User: What is the target, and where does the binder sit?

Reply: It is a zinc-binding domain-containing protein from Novosphingobium, and the sequence may be one domain of it.
Target: MARCADGLKIANSIFEAAAWSYSIRLTCKCGHTAVFDPHALWWLFERRGWNGSFVQAKRRFYCSECKKQRSWRFTAITLETCSDPPTISLPMPDEPVWKRAINRFRG
The site combines a greasy surface, including Leu26, Ala34, Phe36, Leu44, Trp50 and Phe61, with basic residues such as Arg47, Arg48, Arg60 and Lys67. Nearby loops add Tyr62 and the Ile88 to Pro91 stretch.

User: The binder is a nanobody, numbered straight along its chain.
Starting parent: QVQLVESGGGLVQSGDSLRLSCTASGRSIKDYIMGWYRQAPGKRRELVADITTRGRTNYADSVKGRFTISRDNTKDTVYLQMNSLKPEDTAVYYCNAELDFVRLDYWGKGTQVTVSS

Co-folded model of the target and the binder:
Amino acid sequence: MARCADGLKIANSIFEAAAWSYSIRLTCKCGHTAVFDPHALWWLFERRGWNGSFVQAKRRFYCSECKKQRSWRFTAITLETCSDPPTISLPMPDEPVWKRAINRFRG
Amino acid sequence: QVQLVESGGGLVQSGDSLRLSCTASGRSIKDYIMGWYRQAPGKRRELVADITTRGRTNYADSVKGRFTISRDNTKDTVYLQMNSLKPEDTAVYYCNAELDFVRLDYWGKGTQVTVSS
Repeated sequence: MARCADGLKIANSIFEAAAWSYSIRLTCKCGHTAVFDPHALWWLFERRGWNGSFVQAKRRFYCSECKKQRSWRFTAITLETCSDPPTISLPMPDEPVWKRAINRFRG
Repeated sequence: QVQLVESGGGLVQSGDSLRLSCTASGRSIKDYIMGWYRQAPGKRRELVADITTRGRTNYADSVKGRFTISRDNTKDTVYLQMNSLKPEDTAVYYCNAELDFVRLDYWGKGTQVTVSS
């Protein structure tokens, strides 16, 4: 169960963001940004077998603008939750896949 | 899923021009970095040109000034205009789409370009 602060649920992972329907904003140090649907991002990480905690997840992203300019793999990407609608599209999980995951979390 | 289909390859003579097209289906290309790669027999696949979601272009040194990449997001198509072709440009050319921020990419099956002397 995620921690709360001042009555607000604090998401520390992509799954928790999806469980509470928080969008996820990725921001590069260079200012390039995108907002993801949390369920779609969760599904990507599930399919890849990646750890979805925000601490570990940020290592899986790169900024296309920085990569093309400097050709380095590692970028300074931050992840944060937000209420903004997604700006970039990923495949969504099927409803039964998501329902099974959320039911185990809540049950 | 993004499916990519290249077209426009063929046999041309040195000095000729050729325009490759790559059309995507399944998803809009607006969120994808689009690229052209090529592979000659016995060589590694190499980047020829790519274009970011914001339109920034990048070219291999061997093609700068001769090739131009462009995109038309309304048609989900990326183009490679190849001018002043040389026999060294002979290769199979592959289209690539890579989603911004994540390493989720798709490849076309390729189109042959052959440049004779």
How far can the rankings be trusted?

Reply: Structures and outcomes alike are computed; no measured affinity supports them, and real binding is unknown.

User: First mutant: p.Asp31Arg + p.Val102Thr. What do the old residues touch, and what follows?

Reply: Asp31, in CDR1, packs on target Ile88; Val102, in CDR3, packs on Phe36, Leu44 and Phe61. The mutant ranks worse, so the parent stays. Neither new side chain is placed reliably. Polar threonine may suit that greasy pocket poorly, but the pair can't separate the two effects.

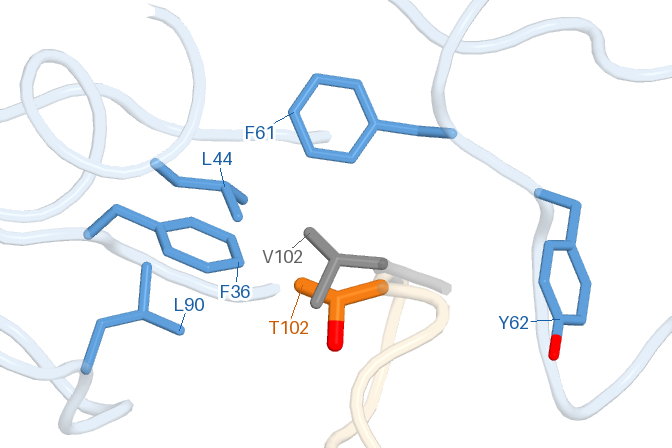
Close-up of p.Val102Thr, old side chain gray and new one orange, with target residues including Phe36, Leu44 and Phe61 in blue. Dashes in these pictures mark polar contacts in a single prediction; the text goes by what most predictions agree on, which may be fewer bonds.

User: What about p.Arg54Gly + p.Asp100Glu?

Reply: Arg54, in CDR2, packs on target His32, while Asp100, in CDR3, hydrogen-bonds to His32 and Ser64. Together the substitutions are predicted to be harmful, and the parent is kept. Gly54 makes no steady contact; Glu100 keeps His32 but loses Ser64. Less contact around His32 and Ser64 may explain the drop, without showing which substitution matters more.

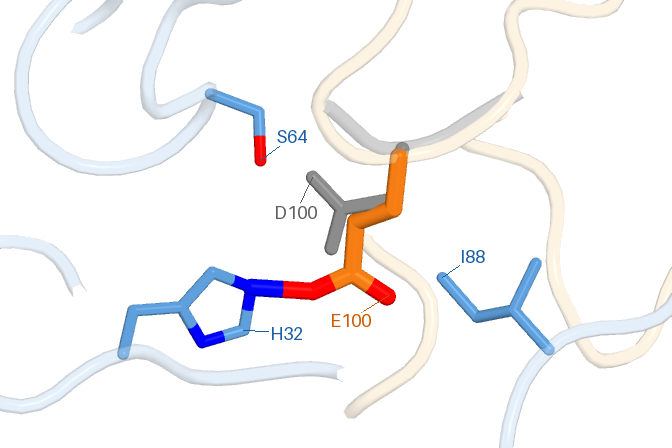
Close-up of p.Asp100Glu beside target residues His32, Ser64 and Ile88.

User: And p.Val102Phe alone?

Reply: Val102 fills the space between target residues Phe36, Leu44 and Phe61. This mutant is less likely to bind, by the model, and isn't carried forward. Phe102 has no dependable modelled position, so there are no new contacts to read. The larger ring may simply not fit there.

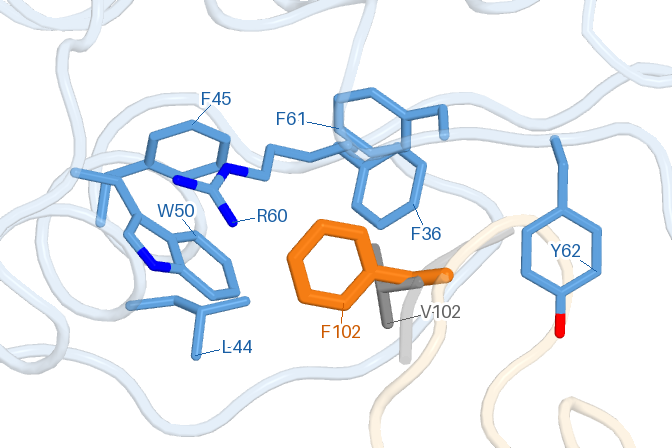
Close-up of p.Val102Phe, with target residues including Phe36, Leu44 and Phe61.

User: Next, p.Asp100Glu + p.Phe101Trp on the same parent.

Reply: Asp100 bonds to target His32 and Ser64. Phe101 packs on Leu26, His32, Thr33, Ala34, Phe36 and Ile77, and its backbone pairs with that of Tyr62. The double mutant is expected to enhance affinity and becomes the parent. Glu100 keeps both bonds, and Trp101 keeps its contacts while adding Cys28 and Cys63. The bigger aromatic surface is a likely reason, though the credit is shared.

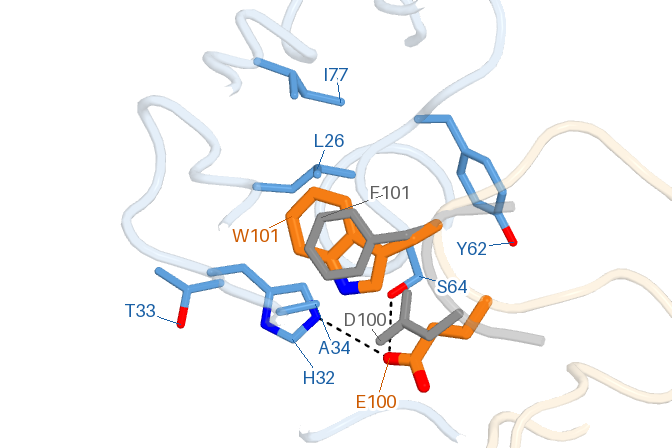
Close-up of p.Asp100Glu + p.Phe101Trp, with target residues including Leu26, His32, Tyr62 and Ser64.

User: With those two in place, how does p.Glu98Leu do?

Reply: Glu98, in CDR3, packs on target Tyr62 and forms a salt bridge with Lys67. Replacing it is predicted to be helpful, and Leu98 joins the parent. The salt bridge goes, but leucine packs on Tyr62, Lys67 and Trp72. Greasy contact with the two aromatics apparently outweighs the lost charge pair.

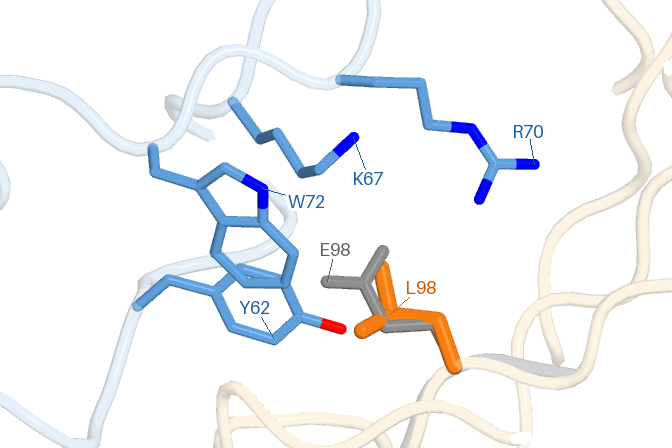
Close-up of p.Glu98Leu beside target residues Tyr62, Lys67, Arg70 and Trp72.

User: Could an acid at 104, p.Leu104Asp, exploit the basic residues?

Reply: Leu104, near the end of CDR3, packs on target Arg48. The mutant ranks worse and is dropped. Asp104 does gain a salt bridge with Arg48 and packs on Trp50, so the contacts alone don't explain the result. Placing a charge beside greasy surface may cost more than the bridge returns.

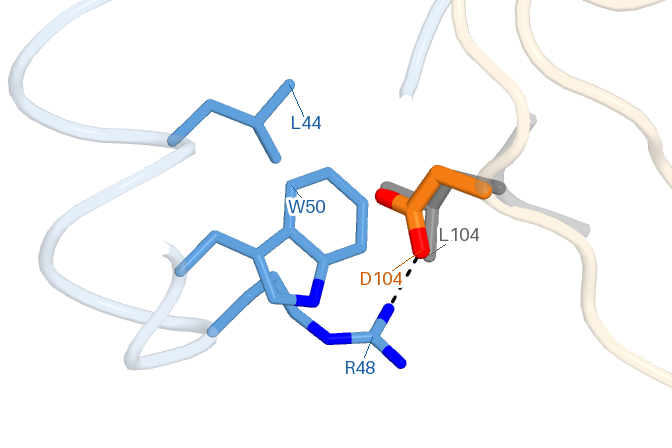
Close-up of p.Leu104Asp beside target residues Leu44, Arg48 and Trp50.

User: Then a large aromatic there, p.Leu104Trp?

Reply: The parent's leucine still packs on target Arg48. Tryptophan is expected to reduce affinity, so Leu104 stays. The new side chain reaches both Leu44 and Arg48, and binder Asp50 gains a salt bridge with Lys67. Extra contacts don't account for a loss; tryptophan's bulk may be hard to accommodate.

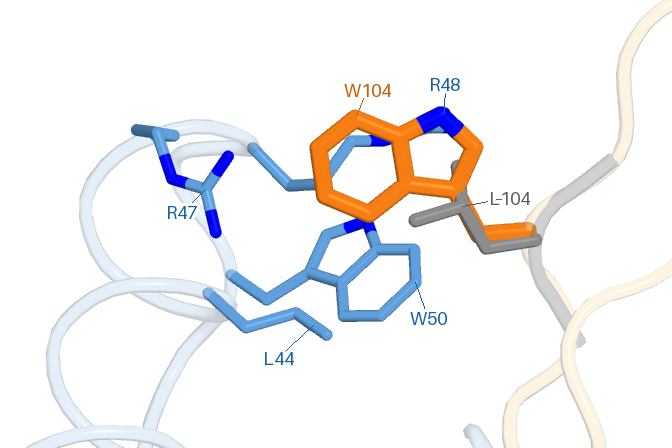
Close-up of p.Leu104Trp beside target residues Leu44, Arg47, Arg48 and Trp50.

User: What does p.Arg54Asp + p.Trp101Phe do?

Reply: Arg54 only grazes target Glu65. Trp101 packs on Leu26, His32, Thr33, Ala34, Phe36, Cys63, Ile77 and Ile88. The pair is predicted to be harmful, and the parent stands. Asp54 finds no steady contact, while Phe101 keeps its backbone pairing with Tyr62 but loses Thr33, Phe36 and Ile77. The smaller ring's reduced coverage is a plausible cause, though position 54 changed too.

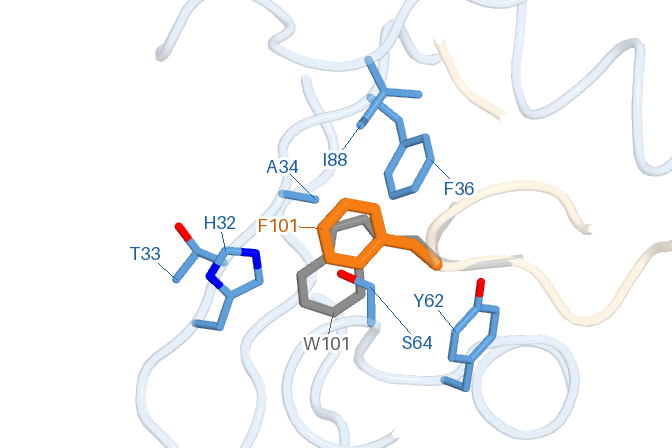
Close-up of p.Trp101Phe, with target residues including Thr33, Phe36, Tyr62 and Ile88.

User: And p.Gly35Ser + p.Trp101Ile?

Reply: Gly35, in CDR1, makes only slight contact with target Arg70; Trp101 covers the same broad patch as before. By the model, this mutant is much less likely to bind, and neither substitution is kept. Both new residues lack a trustworthy placement. Losing the aromatic ring probably hurts, but the serine's share is unknown.

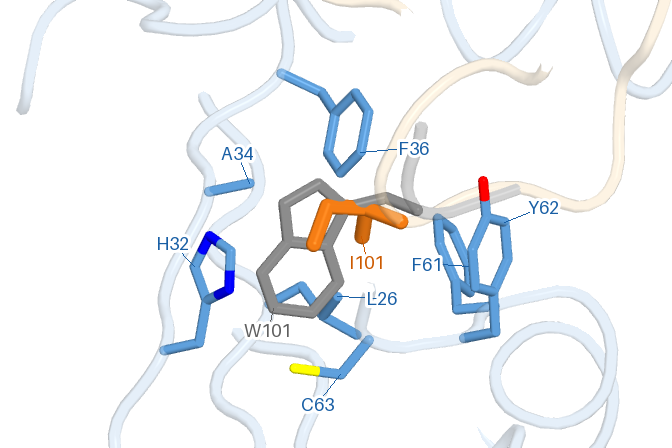
Close-up of p.Trp101Ile, with target residues including Leu26, Ala34, Phe36 and Tyr62.

User: Moving to the edge, what about p.Arg27Glu + p.Thr53Ser?

Reply: Arg27, in CDR1, packs on target Pro91; Thr53, in CDR2, has no steady contact. The mutant ranks better, and both substitutions enter the parent. Glu27 still packs on Pro91, and Ser53 still touches nothing steadily. Elsewhere, binder Asp31 packs on Ile88 and its side chain bonds to the backbone of Ser89. A negative charge may suit this basic target, but no new salt bridge appears, and the pair leaves the credit open.

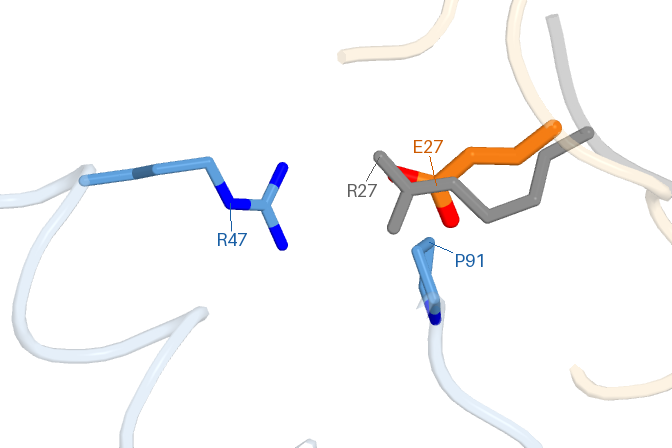
Close-up of p.Arg27Glu beside target residues Arg47 and Pro91.

User: Starting from that parent, p.Glu100Asp + p.Val102Leu?

Reply: Glu100 now bonds to target Ser64, and Val102 packs on Phe36, Trp50 and Phe61. The double mutant is predicted to be strongly harmful and is rejected. Asp100 keeps the Ser64 bond. Leu102 gains Phe45 and Arg60 but loses Trp50, and neighboring Trp101 loses its backbone bond to Ser64. Leucine's different shape may disturb the loop, though both positions changed.

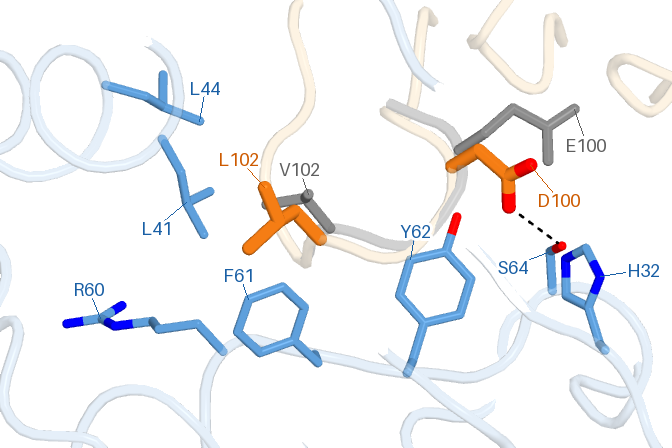
Close-up of p.Glu100Asp + p.Val102Leu, with target residues including Leu44, Arg60, Phe61 and Ser64.

User: How about p.Arg54Gly + p.Arg103Lys?

Reply: Arg54 has no steady contact in this parent. Arg103, in CDR3, pairs backbone to backbone with target Arg60, packs on Arg60, Phe61 and Tyr62, and bonds through its side chain to the backbone of Phe61. The change is predicted to be harmless, with no real gain, so the parent remains. Lys103 keeps the pairing and packing, while its side chain bonds to the backbone of Arg59 instead. Lysine is also long and positive, which likely explains the tolerance.

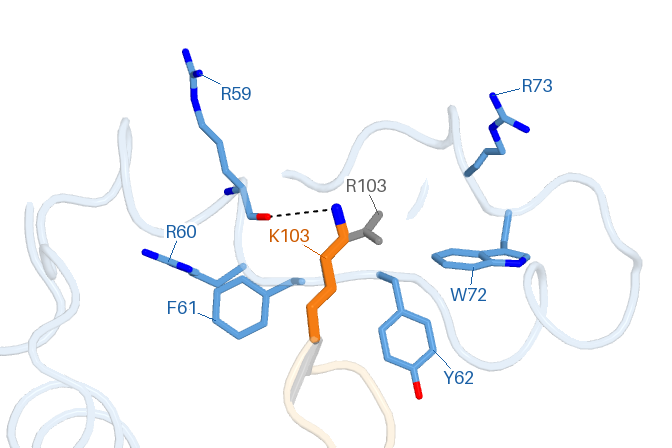
Close-up of p.Arg103Lys, with target residues including Arg59, Arg60, Phe61 and Tyr62.

User: And p.Arg103Gly + p.Leu104Arg?

Reply: Arg103 holds the contacts just described, and Leu104 packs on target Leu44 and Arg48. Predicted affinity falls sharply, so both old residues stay. Neither replacement has a reliable modelled position. An arginine at 104 would probably be repelled by Arg47 and Arg48, but the glycine may contribute as well.

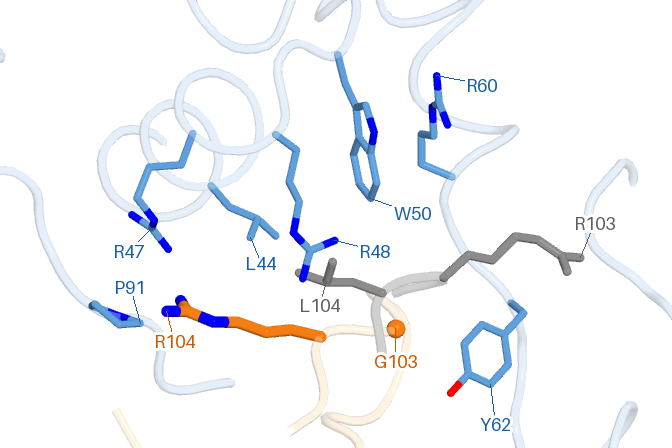
Close-up of p.Arg103Gly + p.Leu104Arg, with target residues including Leu44, Arg47, Arg48 and Arg60.

User: Does p.Arg103Pro + p.Leu104Glu fare differently?

Reply: The parent has Arg103 paired with target Arg60 and Leu104 against Leu44 and Arg48. This mutant ranks far worse and goes no further. Pro103 loses the Arg60 pairing, bonding through its backbone to Arg48 and packing on Trp50; Glu104 forms a salt bridge with Arg47. Proline's restricted backbone may upset the loop, and the new bridge evidently doesn't compensate.

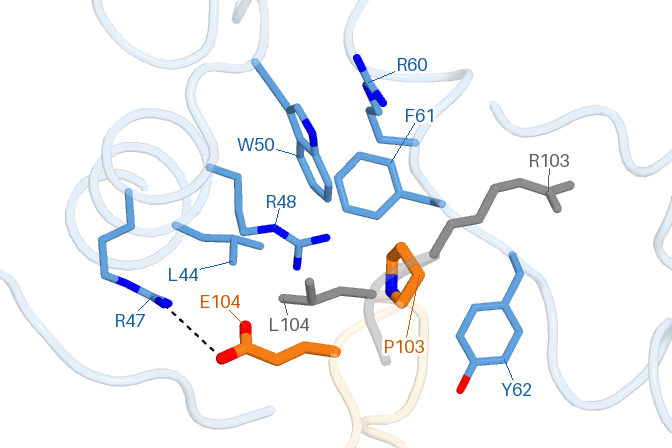
Close-up of p.Arg103Pro + p.Leu104Glu, with target residues including Arg47, Arg48, Trp50 and Arg60.

User: What of the milder p.Leu104Val?

Reply: Leu104 packs on target Leu44 and Arg48. Valine leaves the predicted ranking about level, and the parent is retained. Val104 keeps both contacts and adds Trp50, while binder Val102 loses Trp50. One modest greasy side chain seems able to replace another here.

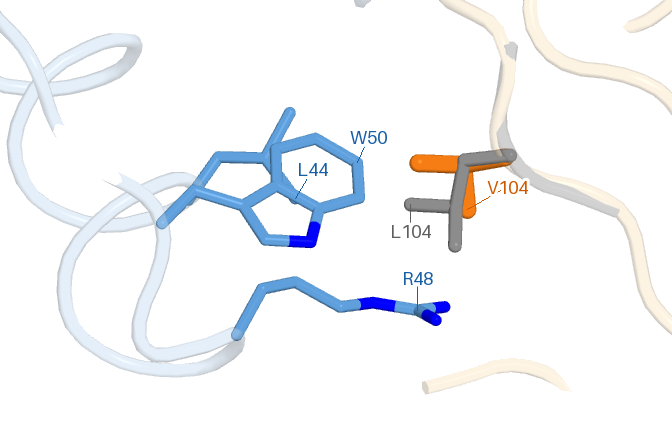
Close-up of p.Leu104Val beside target residues Leu44, Arg48 and Trp50.

User: And p.Leu99Val + p.Val102Pro?

Reply: Leu99, in CDR3, bonds through its backbone to target Tyr62 and packs on Leu90; Val102 sits against Phe36, Trp50 and Phe61. The pair is expected to reduce affinity greatly, so it is discarded. The model gives neither new residue a dependable place. Proline's stiffness in the loop is a likely problem, but valine at 99 isn't cleared.

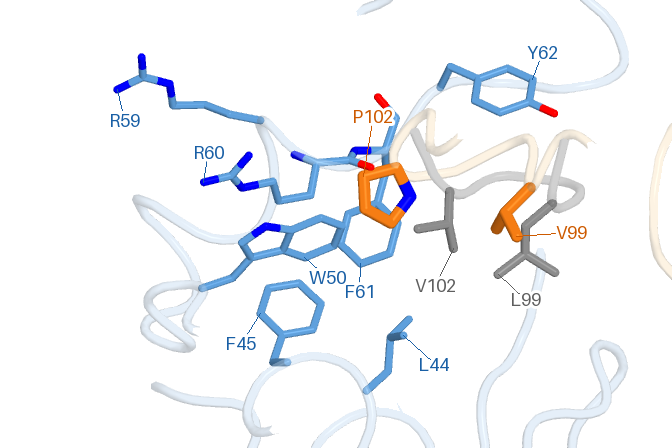
Close-up of p.Leu99Val + p.Val102Pro laid onto the earlier design's pose, with target residues including Leu44, Trp50, Phe61 and Tyr62.

User: Would p.Val102Ile be any different?

Reply: Val102 packs on target Phe36, Trp50 and Phe61. Isoleucine is predicted to be neutral, and the parent keeps its valine. Ile102 holds those three contacts and adds Leu44. Its similar branched, greasy shape probably explains why it is accepted.

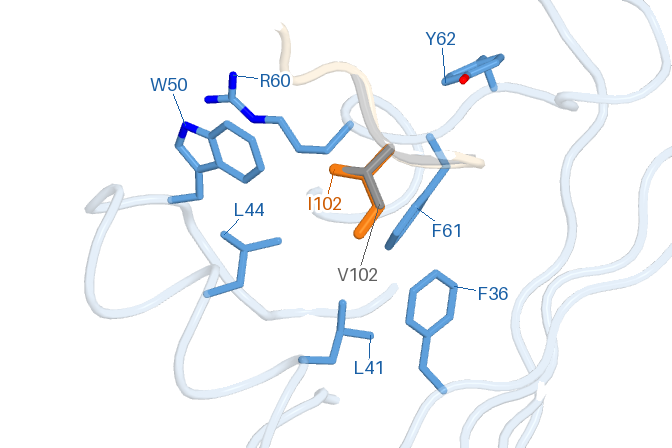
Close-up of p.Val102Ile, with target residues including Phe36, Leu44, Trp50 and Phe61.

User: Next, p.Trp101Tyr + p.Arg103Thr.

Reply: Trp101 packs on target Leu26, Cys28, His32, Thr33, Ala34, Phe36, Cys63, Ser64 and Ile77; Arg103 runs along Arg60, Phe61 and Tyr62. The mutant ranks far worse, leaving the parent unchanged. Tyr101 keeps its backbone pairing with Tyr62 but loses packing on Cys28, His32, Thr33, Phe36 and Ile77. Thr103 keeps its packing and backbone pairing. Tyrosine's smaller ring system may leave the patch undercovered, though threonine could share the blame.

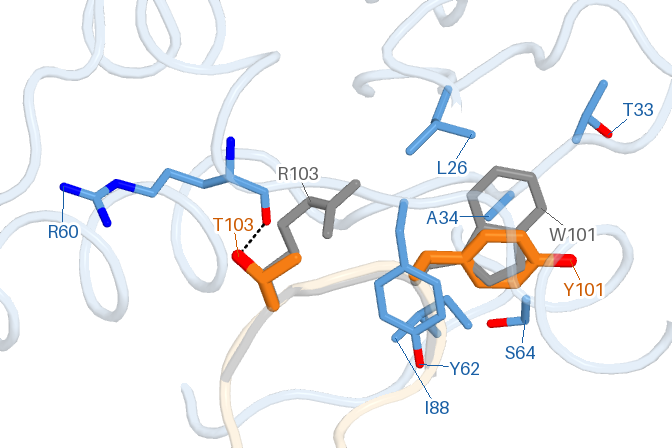
Close-up of p.Trp101Tyr + p.Arg103Thr, with target residues including Leu26, Thr33, Arg60 and Tyr62.

User: And p.Trp101Tyr + p.Arg103Ile?

Reply: The same two parent residues are replaced, with the same contacts at stake. This version is predicted to be harmful too, and isn't adopted. Tyr101 shows the same reduced packing. Ile103 keeps the Arg60 pairing and the packing but loses the side-chain bond to Phe61's backbone. Lost coverage at 101 is again a reasonable suspect, not an isolated cause.

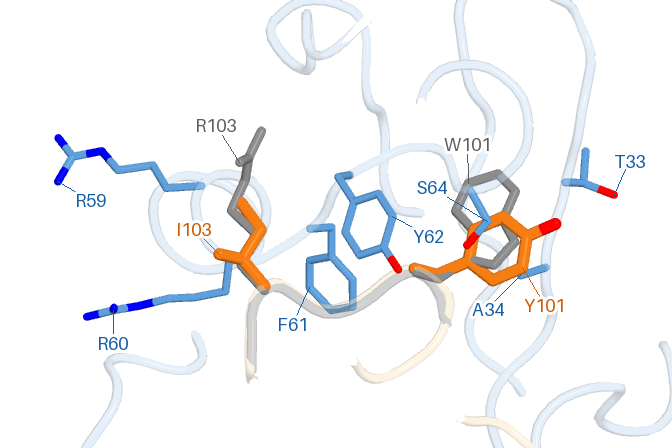
Close-up of p.Trp101Tyr + p.Arg103Ile, with target residues including Thr33, Arg60, Phe61 and Tyr62.

User: Which design is best overall, and what does it teach?

Reply: The best is the parent carrying p.Arg27Glu + p.Thr53Ser + p.Glu98Leu + p.Asp100Glu + p.Phe101Trp. It ranks far better than the start, by the model.
Best design: QVQLVESGGGLVQSGDSLRLSCTASGESIKDYIMGWYRQAPGKRRELVADITSRGRTNYADSVKGRFTISRDNTKDTVYLQMNSLKPEDTAVYYCNALLEWVRLDYWGKGTQVTVSS

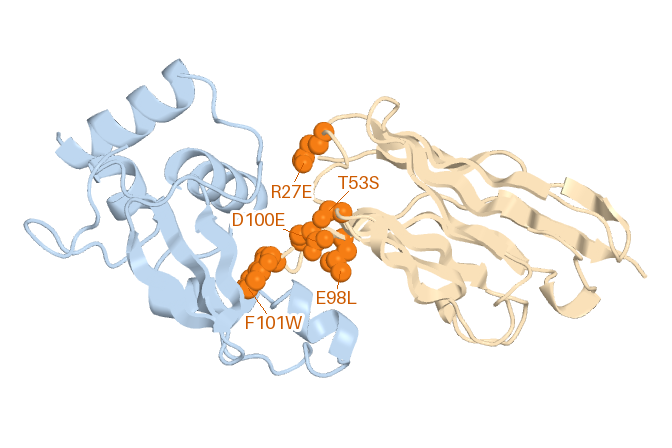
The whole complex, target pale blue and binder pale orange, with the side chains that differ from the start as orange spheres.

User: So what does this target want from a binder?

Reply: The predictions favor a CDR3 that lays greasy side chains across the site. Position 101 carries the broadest contact and favors tryptophan: phenylalanine, tyrosine and isoleucine all sit in lower-ranked mutants, though always with a second substitution. Position 102 favors a compact, branched, greasy residue. Valine and isoleucine rank alike, phenylalanine alone is worse, and threonine, leucine and proline appear only in losing pairs.

Position 104 favors leucine or valine. Aspartate and tryptophan each rank worse alone, so a salt bridge or extra contact there is no guarantee of gain; arginine and glutamate fall in poor pairs. At 98, leucine against Tyr62 is preferred to glutamate, on a single-substitution test. At 103, a long, positive side chain looks safest, since lysine is tolerated; glycine, proline, threonine and isoleucine occur only in losing pairs, so their own effects remain uncertain.

An acid at 100 can reach Ser64, but the choice between glutamate and aspartate is never isolated. Glutamate at 27 is promising but inseparable from serine at 53. Above all, the predictions advise against trading the greasy CDR3 fit for charge, excess bulk or a stiffer backbone.